The site on this bacterial ABM domain-containing protein posed a mixed chemical problem. Its helices and strands placed aromatic rings among acidic side chains and lysines, so a binder had to cover greasy surface without stripping water from charges it could not pair.

Target sequence: MFLVIWKFEINEKLQKEFEELYGQNGKWVKLFKNDNSYIKTELIKDISQPNIYVTIDHWKSKSIYEKFLKESKVQFEIIDQEGEGLTKSEIKIGWFETLENI

Starting nanobody (VHH) sequence: EVQLVESGGGLVQPGGSLRLSCAASGFNFKRYVMAWFRQAPGKEREFVAESEAYQPTKYGASVVGRFTMSRDDSKNTVYLQMNSLRAEDTAVYYCAAKSIHENSDDFDYWGQGTLVTVSS

Here is the predicted structure of the unmutated complex.
């Protein structure tokens, strides 16, 4: 299983808009669901720092995610630009693979 | 249309300094990794520097300590300050860009390049 993890510091006044865009019924998840290799997105919030959110995007493999990025570049960038004003910072935590048999 | 336009190349003496600029358009600049590469005649293209939002700037081993890359998001421009120039720094310098959402070593967009000549 392949994971893409992002950390966001949001604009405090736009919390609802951020959660709508990045949540299960948001445009990100709708775009990802068009690809059979997408599994799920977890949107989680730091209990101690209410402006800090993390997304964990689950995909079947790295190579399939890379293909998705290339094939969906235009729509991806449209949604990405729509969300830019909602955040003060966006930091890629990284790309991860689950360890099998551990 | 994506465009990357380098400027500031020229002839400079060894030990001298030069500042390159790359003006970008046609994409959301804040959402792109910007980089400098160089290619000397008859040699392979060499990584020089890379700038990504919220990340420390990365440098090639041959230029670390002498070159400084910076970015100005308000002007959609990156800079390469080149100090203590040497003859081996003579090359065509290219500006390149890729999305922060990609992890490929390949850059999608390239400028035409600007020539830097270090000559005594």
């Amino acid at each position: 299983m392949f994971l893409v993890i992002w950390k966001f510091e949001i604009n405090e006044k736009l919390q609802k808009e951020f959660e709508e865009l990045y949540g299960q019924n948001g445009k990100w998840v709708k775009l990802f669901k068009n690809d059979n290799s997408y599994i799920k997105t977890e949107l989680i919030k730091d209990i101690s720092q209410p402006n800090i959110y993390v997304t964990i995007d689950h995909w079947k493999s790295k190579s399939i995610y890379e293909k998705f990025l290339k094939e969906s570049k235009v729509q991806f960038e449209i949604i990405d630009q729509e969300g830019e004003g909602l955040t003060k910072s966006e930091i890629k935590i990284g790309w991860f693979e689950t360890l099998e048999n551990i | 249309e994506v465009q990357l336009v380098e400027s500031g190349g020229g002839l400079v003496q060894p030990g001298g300094s030069l500042r390159l600029s790359c003006a970008a358009s046609g994409f959301n600049f804040k959402r792109y990794v910007m980089a400098w590469f160089r290619q000397a005649p008859g040699k392979e293209r060499e990584f020089v520097a890379e700038s990504e939002a919220y990340q420390p700037t990365k440098y090639g081993a041959s230029v670390v300590g002498r070159f400084t890359m910076s970015r100005d998001d308000s002007k959609n421009t990156v800079y390469l300050q080149m100090n203590s120039l040497r003859a081996e720094d003579t090359a065509v310098y290219y500006c390149a860009a890729k999305s922060i959402h990609e992890n490929s070593d390949d850059f999608d967009y390239w400028g035409q390049g600007t020539l830097v000549t270090v000559s005594s």

Every binding outcome here was computed from a predicted structure, and nothing was measured. Numbering is sequential along each chain and follows no antibody scheme. Each variant was made from the running best, initially the starting nanobody, by mutating its binding loops, CDR1, CDR2 and CDR3.

## Variant 1: N103L

Judged against the starting design, N103L conferred improved predicted binding. In CDR3, Asn103 had rested only against the target's Trp95. Leucine kept that contact and reached target Phe2, Lys62, Tyr65 and Glu66, while binder Glu52 gained a salt bridge to target Lys92. A hydrocarbon side chain probably suited these rings and the carbon stems of the charged residues better than an amide did. The mutation was carried forward.

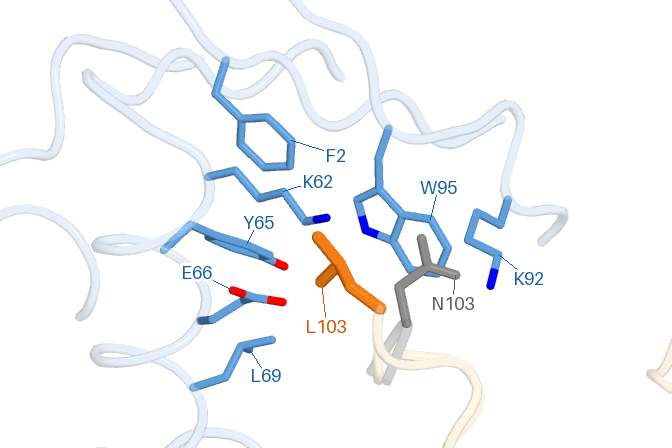
N103L, with the old side chain gray, the new one orange, and target residues including Phe2, Lys62, Tyr65 and Trp95 blue. These views use one predicted model apiece and draw its polar contacts as dashes; the text goes by what most predictions agree on, which may be fewer bonds.

## Variant 2: I100R/E102T

With I100R/E102T, the binder was expected to bind more tightly. In CDR3, Arg100 preserved isoleucine's contact with target Trp6 and its backbone hydrogen bond to Lys92, and added salt bridges to target Asp80 and Glu90. Binder position 102 only grazed the target before and after. Arginine's long stem and positive tip plausibly suited a ring flanked by acids, although neither mutation was tested alone. Both were kept.

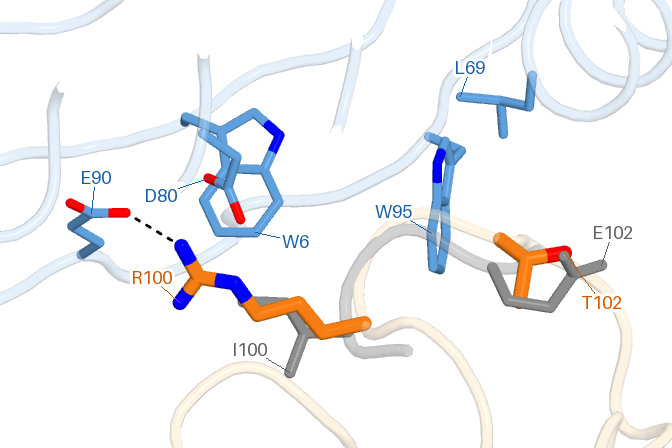
I100R/E102T with target Trp6, Leu69, Asp80, Glu90 and Trp95.

## Variant 3: E52D/Y109E

Relative to the running best, E52D/Y109E greatly reduced predicted binding. Glu52 in CDR2 had by now only brushed target Lys92, while Tyr109 in CDR3 had hydrogen-bonded to target Lys73. The variant could not be placed reliably on the target, so no new contacts explained the loss. Both mutations were discarded.

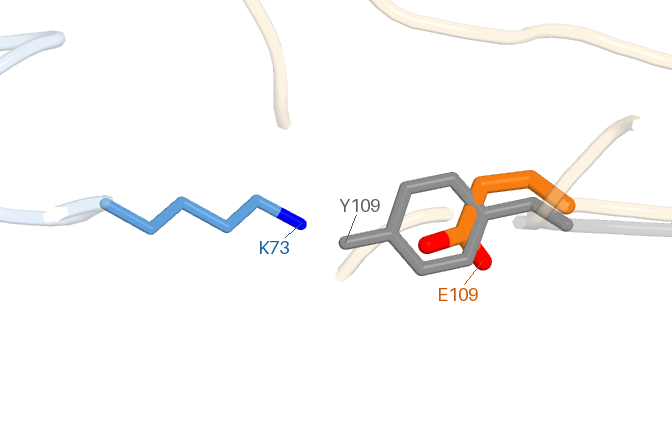
Y109E with target Lys73.

## Variant 4: L103G

Compared with the running best, L103G diminished modelled binding. The CDR3 leucine had nestled against target Phe2, Lys62, Tyr65 and Trp95, whereas glycine scarcely reached Lys92 and Trp95. Polar contacts shifted elsewhere too, and binder Arg100 lost its salt bridge to target Asp80. Removing the side chain probably uncovered the aromatic patch and loosened the loop. Leucine stayed.

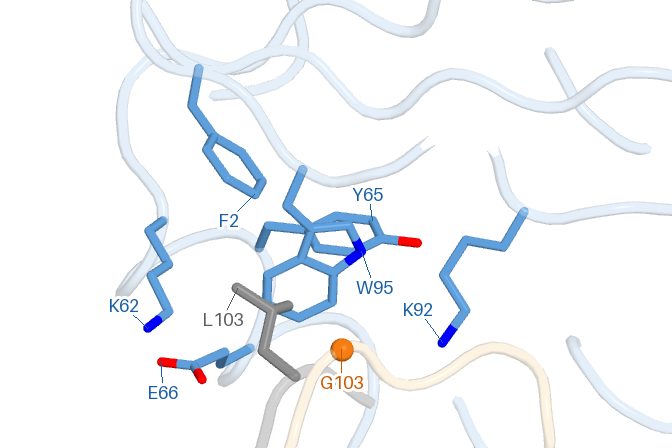
L103G beside target Phe2, Lys62, Tyr65 and Trp95.

## Variant 5: N28S/L103N

With N28S/L103N, the binder was expected to bind far less tightly. Asn28 in CDR1 had hydrogen-bonded to target Glu84, and binder Leu103 had covered the patch around target Trp95. No dependable binding arrangement emerged for the variant. Undoing the earlier leucine gain probably contributed, but the serine's share was unknown. Neither mutation was kept.

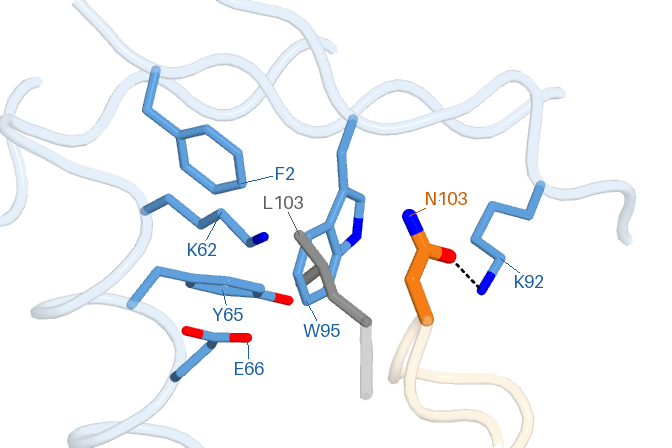
L103N with target Phe2, Lys62, Tyr65 and Trp95.

## Variant 6: L103D

The computed effect of L103D was to reduce binding relative to the running best. Aspartate still touched target Lys62 and Trp95, and formed a salt bridge with that lysine, but gave up Phe2 and Tyr65. Binder Arg100 also lost its pairing with target Asp80. Charged groups are costly to remove from water, and the new ion pair apparently could not replace the lost packing. Leucine was retained.

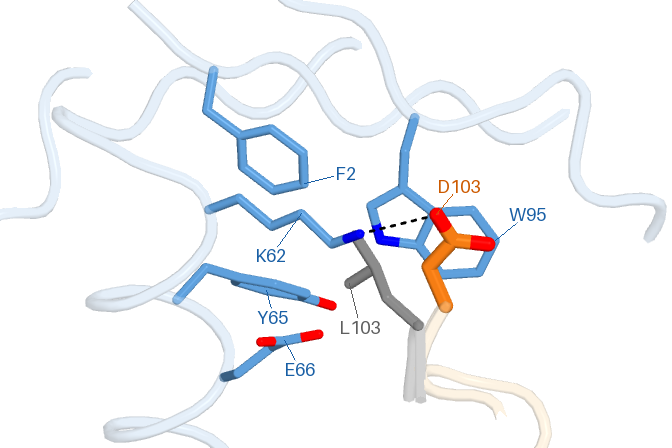
L103D among target Phe2, Lys62, Tyr65, Glu66 and Trp95.

## Variant 7: H101G

Judged against the running best, H101G conferred weaker predicted binding. The ring of CDR3 His101 had lain against target Trp6, Leu69 and Phe76, and glycine preserved only the backbone hydrogen bond to target Tyr65. New contacts elsewhere, including a salt bridge from binder Asp106 to target Lys70, seemingly could not compensate for vacating this hydrophobic pocket. The mutation was dropped.

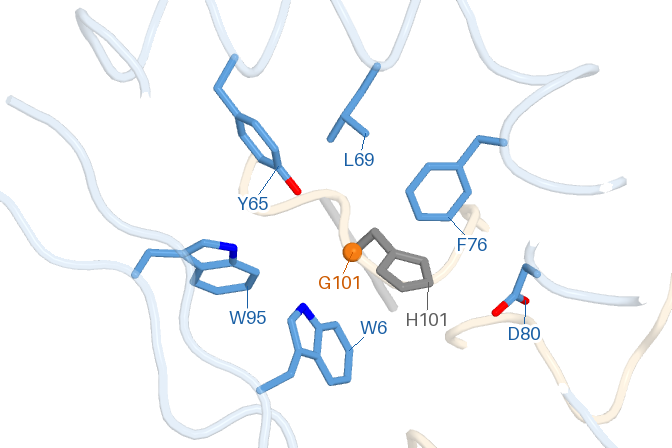
H101G with target Trp6, Tyr65, Leu69 and Phe76.

## Variant 8: H101M/Y109D

With H101M/Y109D, much weaker binding was expected. These CDR3 mutations removed both the ring that met target Trp6, Leu69 and Phe76 and the tyrosine that bonded to target Lys73. The modelled complex was too uncertain to show what replaced those contacts, and the paired change left open whether methionine alone would have been tolerated. The running best stood.

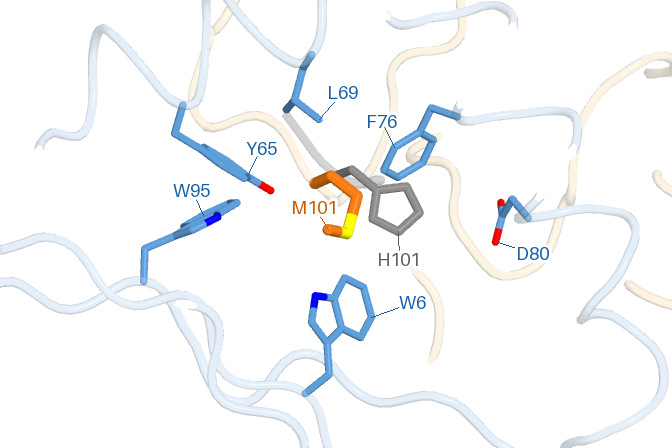
H101M beside target Trp6, Tyr65, Leu69 and Phe76.

## Variant 9: Y109N

Relative to the running best, Y109N reduced predicted binding. Binder Tyr109 had hydrogen-bonded to target Lys73, but asparagine made no lasting contact, perhaps because it was too short. Every variant that replaced this tyrosine had fared worse, suggesting a role for its reach or its ring, though only this one isolated the position. Tyrosine stayed.

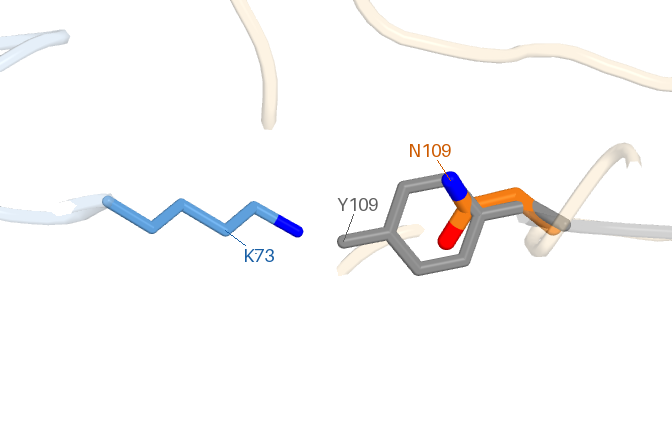
Y109N with target Lys73.

## Variant 10: H101F

Set against the running best, H101F improved modelled binding. Phenylalanine kept the CDR3 histidine's contacts with target Trp6, Leu69 and Phe76, along with the backbone hydrogen bond to Tyr65, and also reached target Trp28 and Asp80. Together with the glycine result, this suggested that the pocket rewarded being filled, and preferred a larger, less polar ring. The mutation was carried forward.

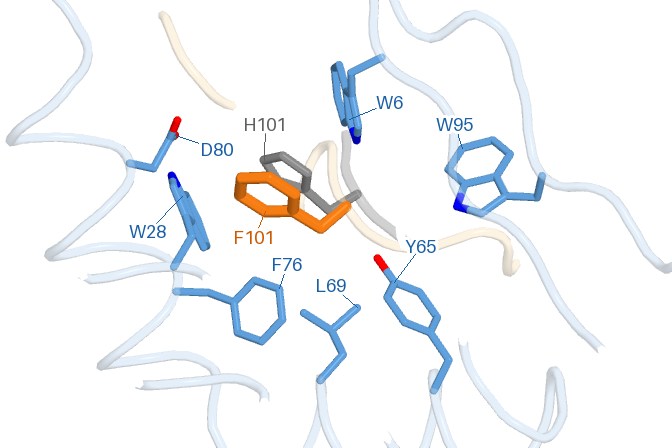
H101F among target Trp6, Trp28, Leu69, Phe76 and Asp80.

## Variant 11: E52M/S99I

With E52M/S99I, the binder was expected to hold the target more tightly. In CDR3, Ser99 had merely skimmed target Leu69, whereas isoleucine settled against Leu69, Lys73 and Glu77. In CDR2, methionine gave up a salt bridge to target Lys92 that Glu52 had made in some models. Binder Thr102 and the Leu103 backbone gained hydrogen bonds to target Glu66, while the Arg100 backbone lost its bond to target Lys92. Better seating of CDR3 on the helical surface was a plausible cause, but credit could not be divided. Both mutations were kept.

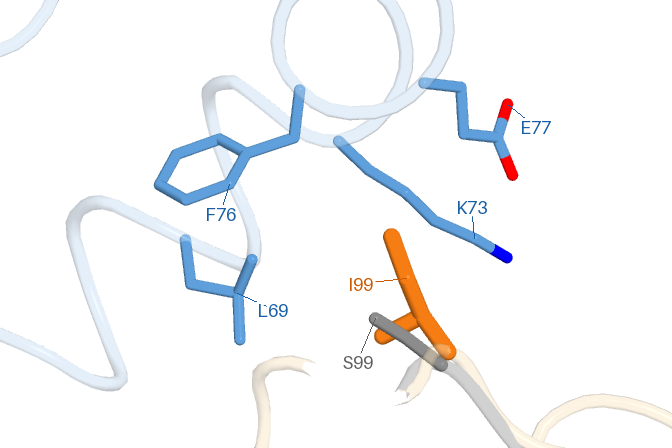
S99I with target Leu69, Lys73, Phe76 and Glu77.

## Variant 12: Y32N

What Y32N did to predicted binding was reduce it sharply from the running best. In CDR1, Tyr32 had both leaned on target Glu77 and hydrogen-bonded to it, while asparagine found no stable partner. The bonds from binder Thr102 and Leu103 to target Glu66 also disappeared, suggesting that the tyrosine helped position CDR3 as well. The mutation was rejected.

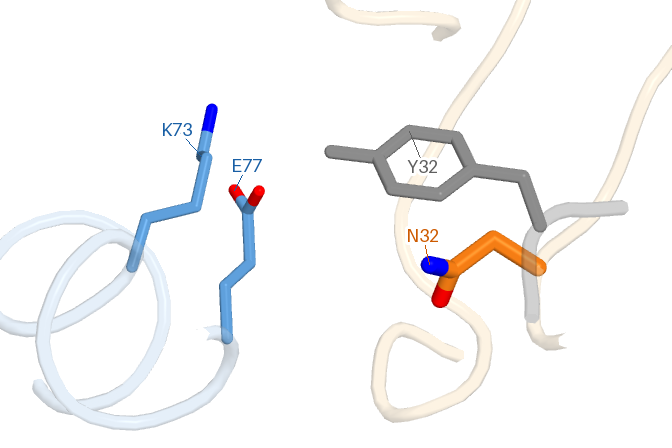
Y32N beside target Lys73 and Glu77.

## Variant 13: I99S/F101H

Judged against the running best, I99S/F101H conferred greatly diminished predicted binding. In CDR3, serine lost isoleucine's hold on target Leu69, Lys73 and Glu77, and histidine remained in the pocket but no longer reached target Trp28 or Asp80. The hydrogen bonds to target Glu66 went too. The result fitted a need for nonpolar bulk in this loop, without showing which reversion cost more. Neither was kept.

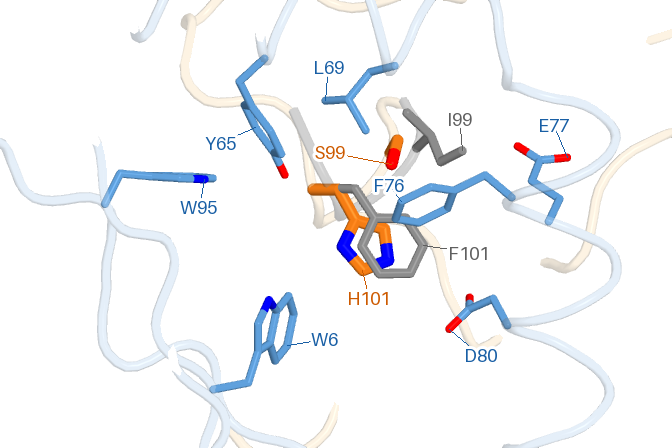
I99S/F101H with target Trp6, Leu69, Phe76, Glu77 and Asp80.

## Variant 14: R31H/T102H

With R31H/T102H, the binder was expected to bind much less tightly. Arg31 in CDR1 had formed salt bridges with target Asp80 and Glu90 and touched Glu84. Histidine, shorter and mostly neutral, met only Asp80, through packing and a hydrogen bond. In CDR3, His102 traded threonine's hydrogen bond to target Glu66 for contact with Leu69. Lost charge pairing was a likely cause, although either mutation could have hurt, and both were dropped.

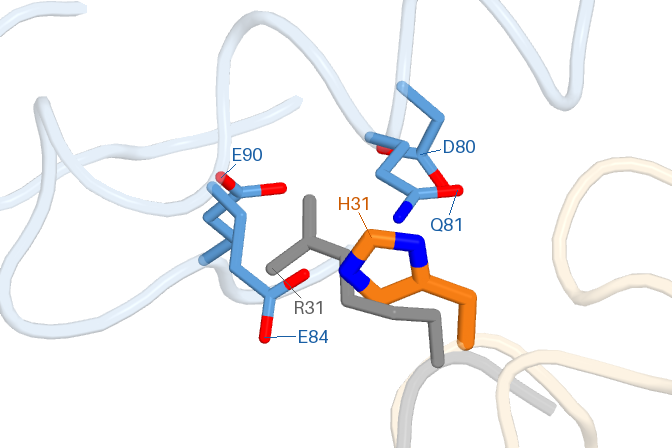
R31H among target Asp80, Gln81, Glu84 and Glu90.

## Variant 15: A53S/Y54N

Relative to the running best, A53S/Y54N did essentially nothing to computed binding. In CDR2, position 53 only brushed target Glu90 either way. Binder Tyr54 had lain along target Lys88, Ser89 and Glu90 and bonded to the Lys88 backbone, whereas asparagine bonded to the Glu90 backbone. Target Lys73 also exchanged a salt bridge with binder Asp108 for a hydrogen bond with binder Tyr32. The ring seemed replaceable, but the running best was unchanged.

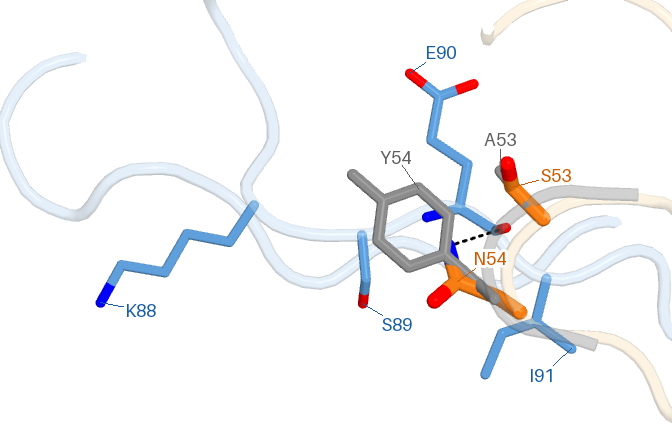
A53S/Y54N with target Lys88, Ser89, Glu90 and Ile91.

## Variant 16: Y54S/Q55N

Compared with the running best, Y54S/Q55N conferred improved predicted binding. In CDR2, Ser54 gave up tyrosine's contacts with target Lys88 but stayed against Ser89 and Glu90 and bonded to the Glu90 backbone, including through its own main chain. Binder Asn55 preserved glutamine's contacts with target Ile91 and Lys92.

Smaller side chains may have let the loop approach the strand more closely, since binder Met52 now met target Lys92 and binder Ala53 met target Trp6. The gain came even though binder Arg100, Phe101 and Tyr109 lost contacts with target Asp80, Trp6 and Lys73, respectively. Both mutations were carried forward.

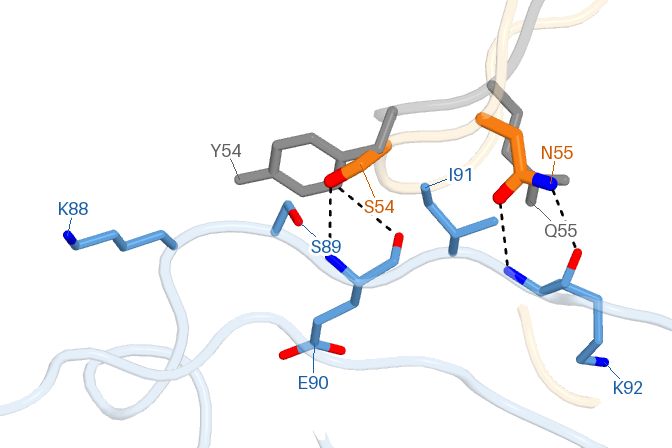
Y54S/Q55N with target Lys88, Ser89, Glu90, Ile91 and Lys92.

## Variant 17: M52I/I99S

With M52I/I99S, the binder was expected to bind about as tightly as before. In CDR2, Ile52 kept methionine's contact with target Lys92 but not with Trp6. In CDR3, Ser99 lost the packing on target Leu69, Lys73 and Glu77, while binder Leu103 gained contact with target Glu66. The contacts did not explain why the losses cost so little, and the result cautioned against treating binder Ile99 as essential. The running best stood.

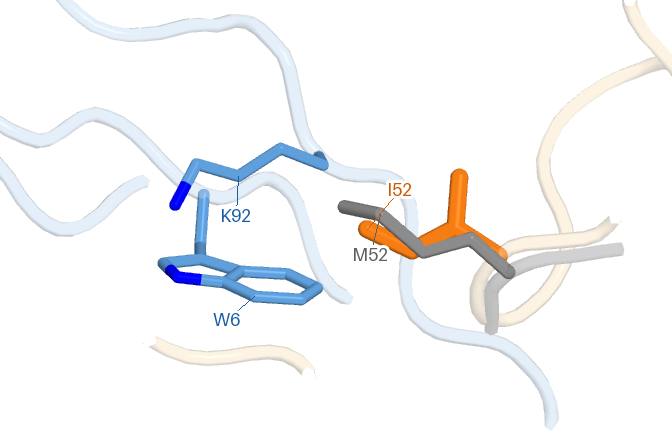
M52I beside target Trp6 and Lys92.

## The overall best

Variant 16 was the overall best, with far better predicted binding than the start and a confidently modelled interface. It carried E52M/Y54S/Q55N/S99I/I100R/H101F/E102T/N103L.

Final sequence: EVQLVESGGGLVQPGGSLRLSCAASGFNFKRYVMAWFRQAPGKEREFVAESMASNPTKYGASVVGRFTMSRDDSKNTVYLQMNSLRAEDTAVYYCAAKIRFTLSDDFDYWGQGTLVTVSS

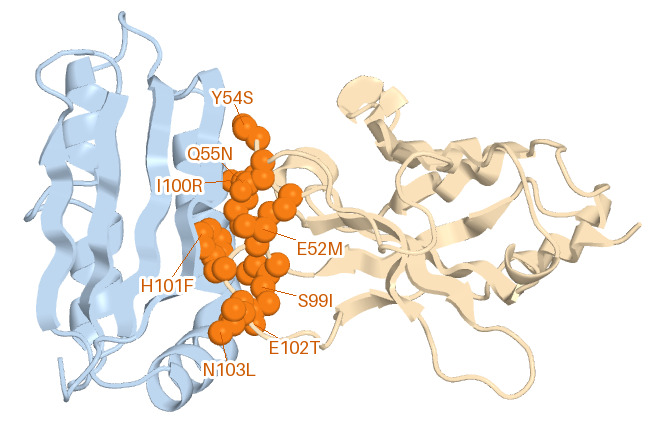
The final complex, with the target pale blue, the binder pale orange and side chains that differ from the start as orange spheres.

## What the target favored

The predictions favored hydrophobic anchors in CDR3, each supported by single mutations: phenylalanine at 101 for the pocket lined by target Trp28, Leu69 and Phe76, and leucine at 103 against target Trp95 and Lys62. Isoleucine at binder position 99 added packing, but its value was less certain.

Around those anchors, they favored long side chains that complemented the target's charges. Binder Tyr32 met target Glu77, and binder Arg31 and Arg100 served the acidic patch at target Asp80 and Glu90, although the arginines were changed only alongside other mutations. Tyrosine was also preferred at binder position 109, even though its hydrogen bond was absent from the final model. In CDR2, the small polar pair Ser54 and Asn55 suited the backbone of the target's strand.

The predictions argued against shrinking either anchor to glycine, making position 103 polar or acidic even for a salt bridge, and replacing binder Tyr32 or Tyr109 with short polar residues. Overall, they favored covering the aromatic patches with nonpolar side chains and pairing the charges and backbone groups around them.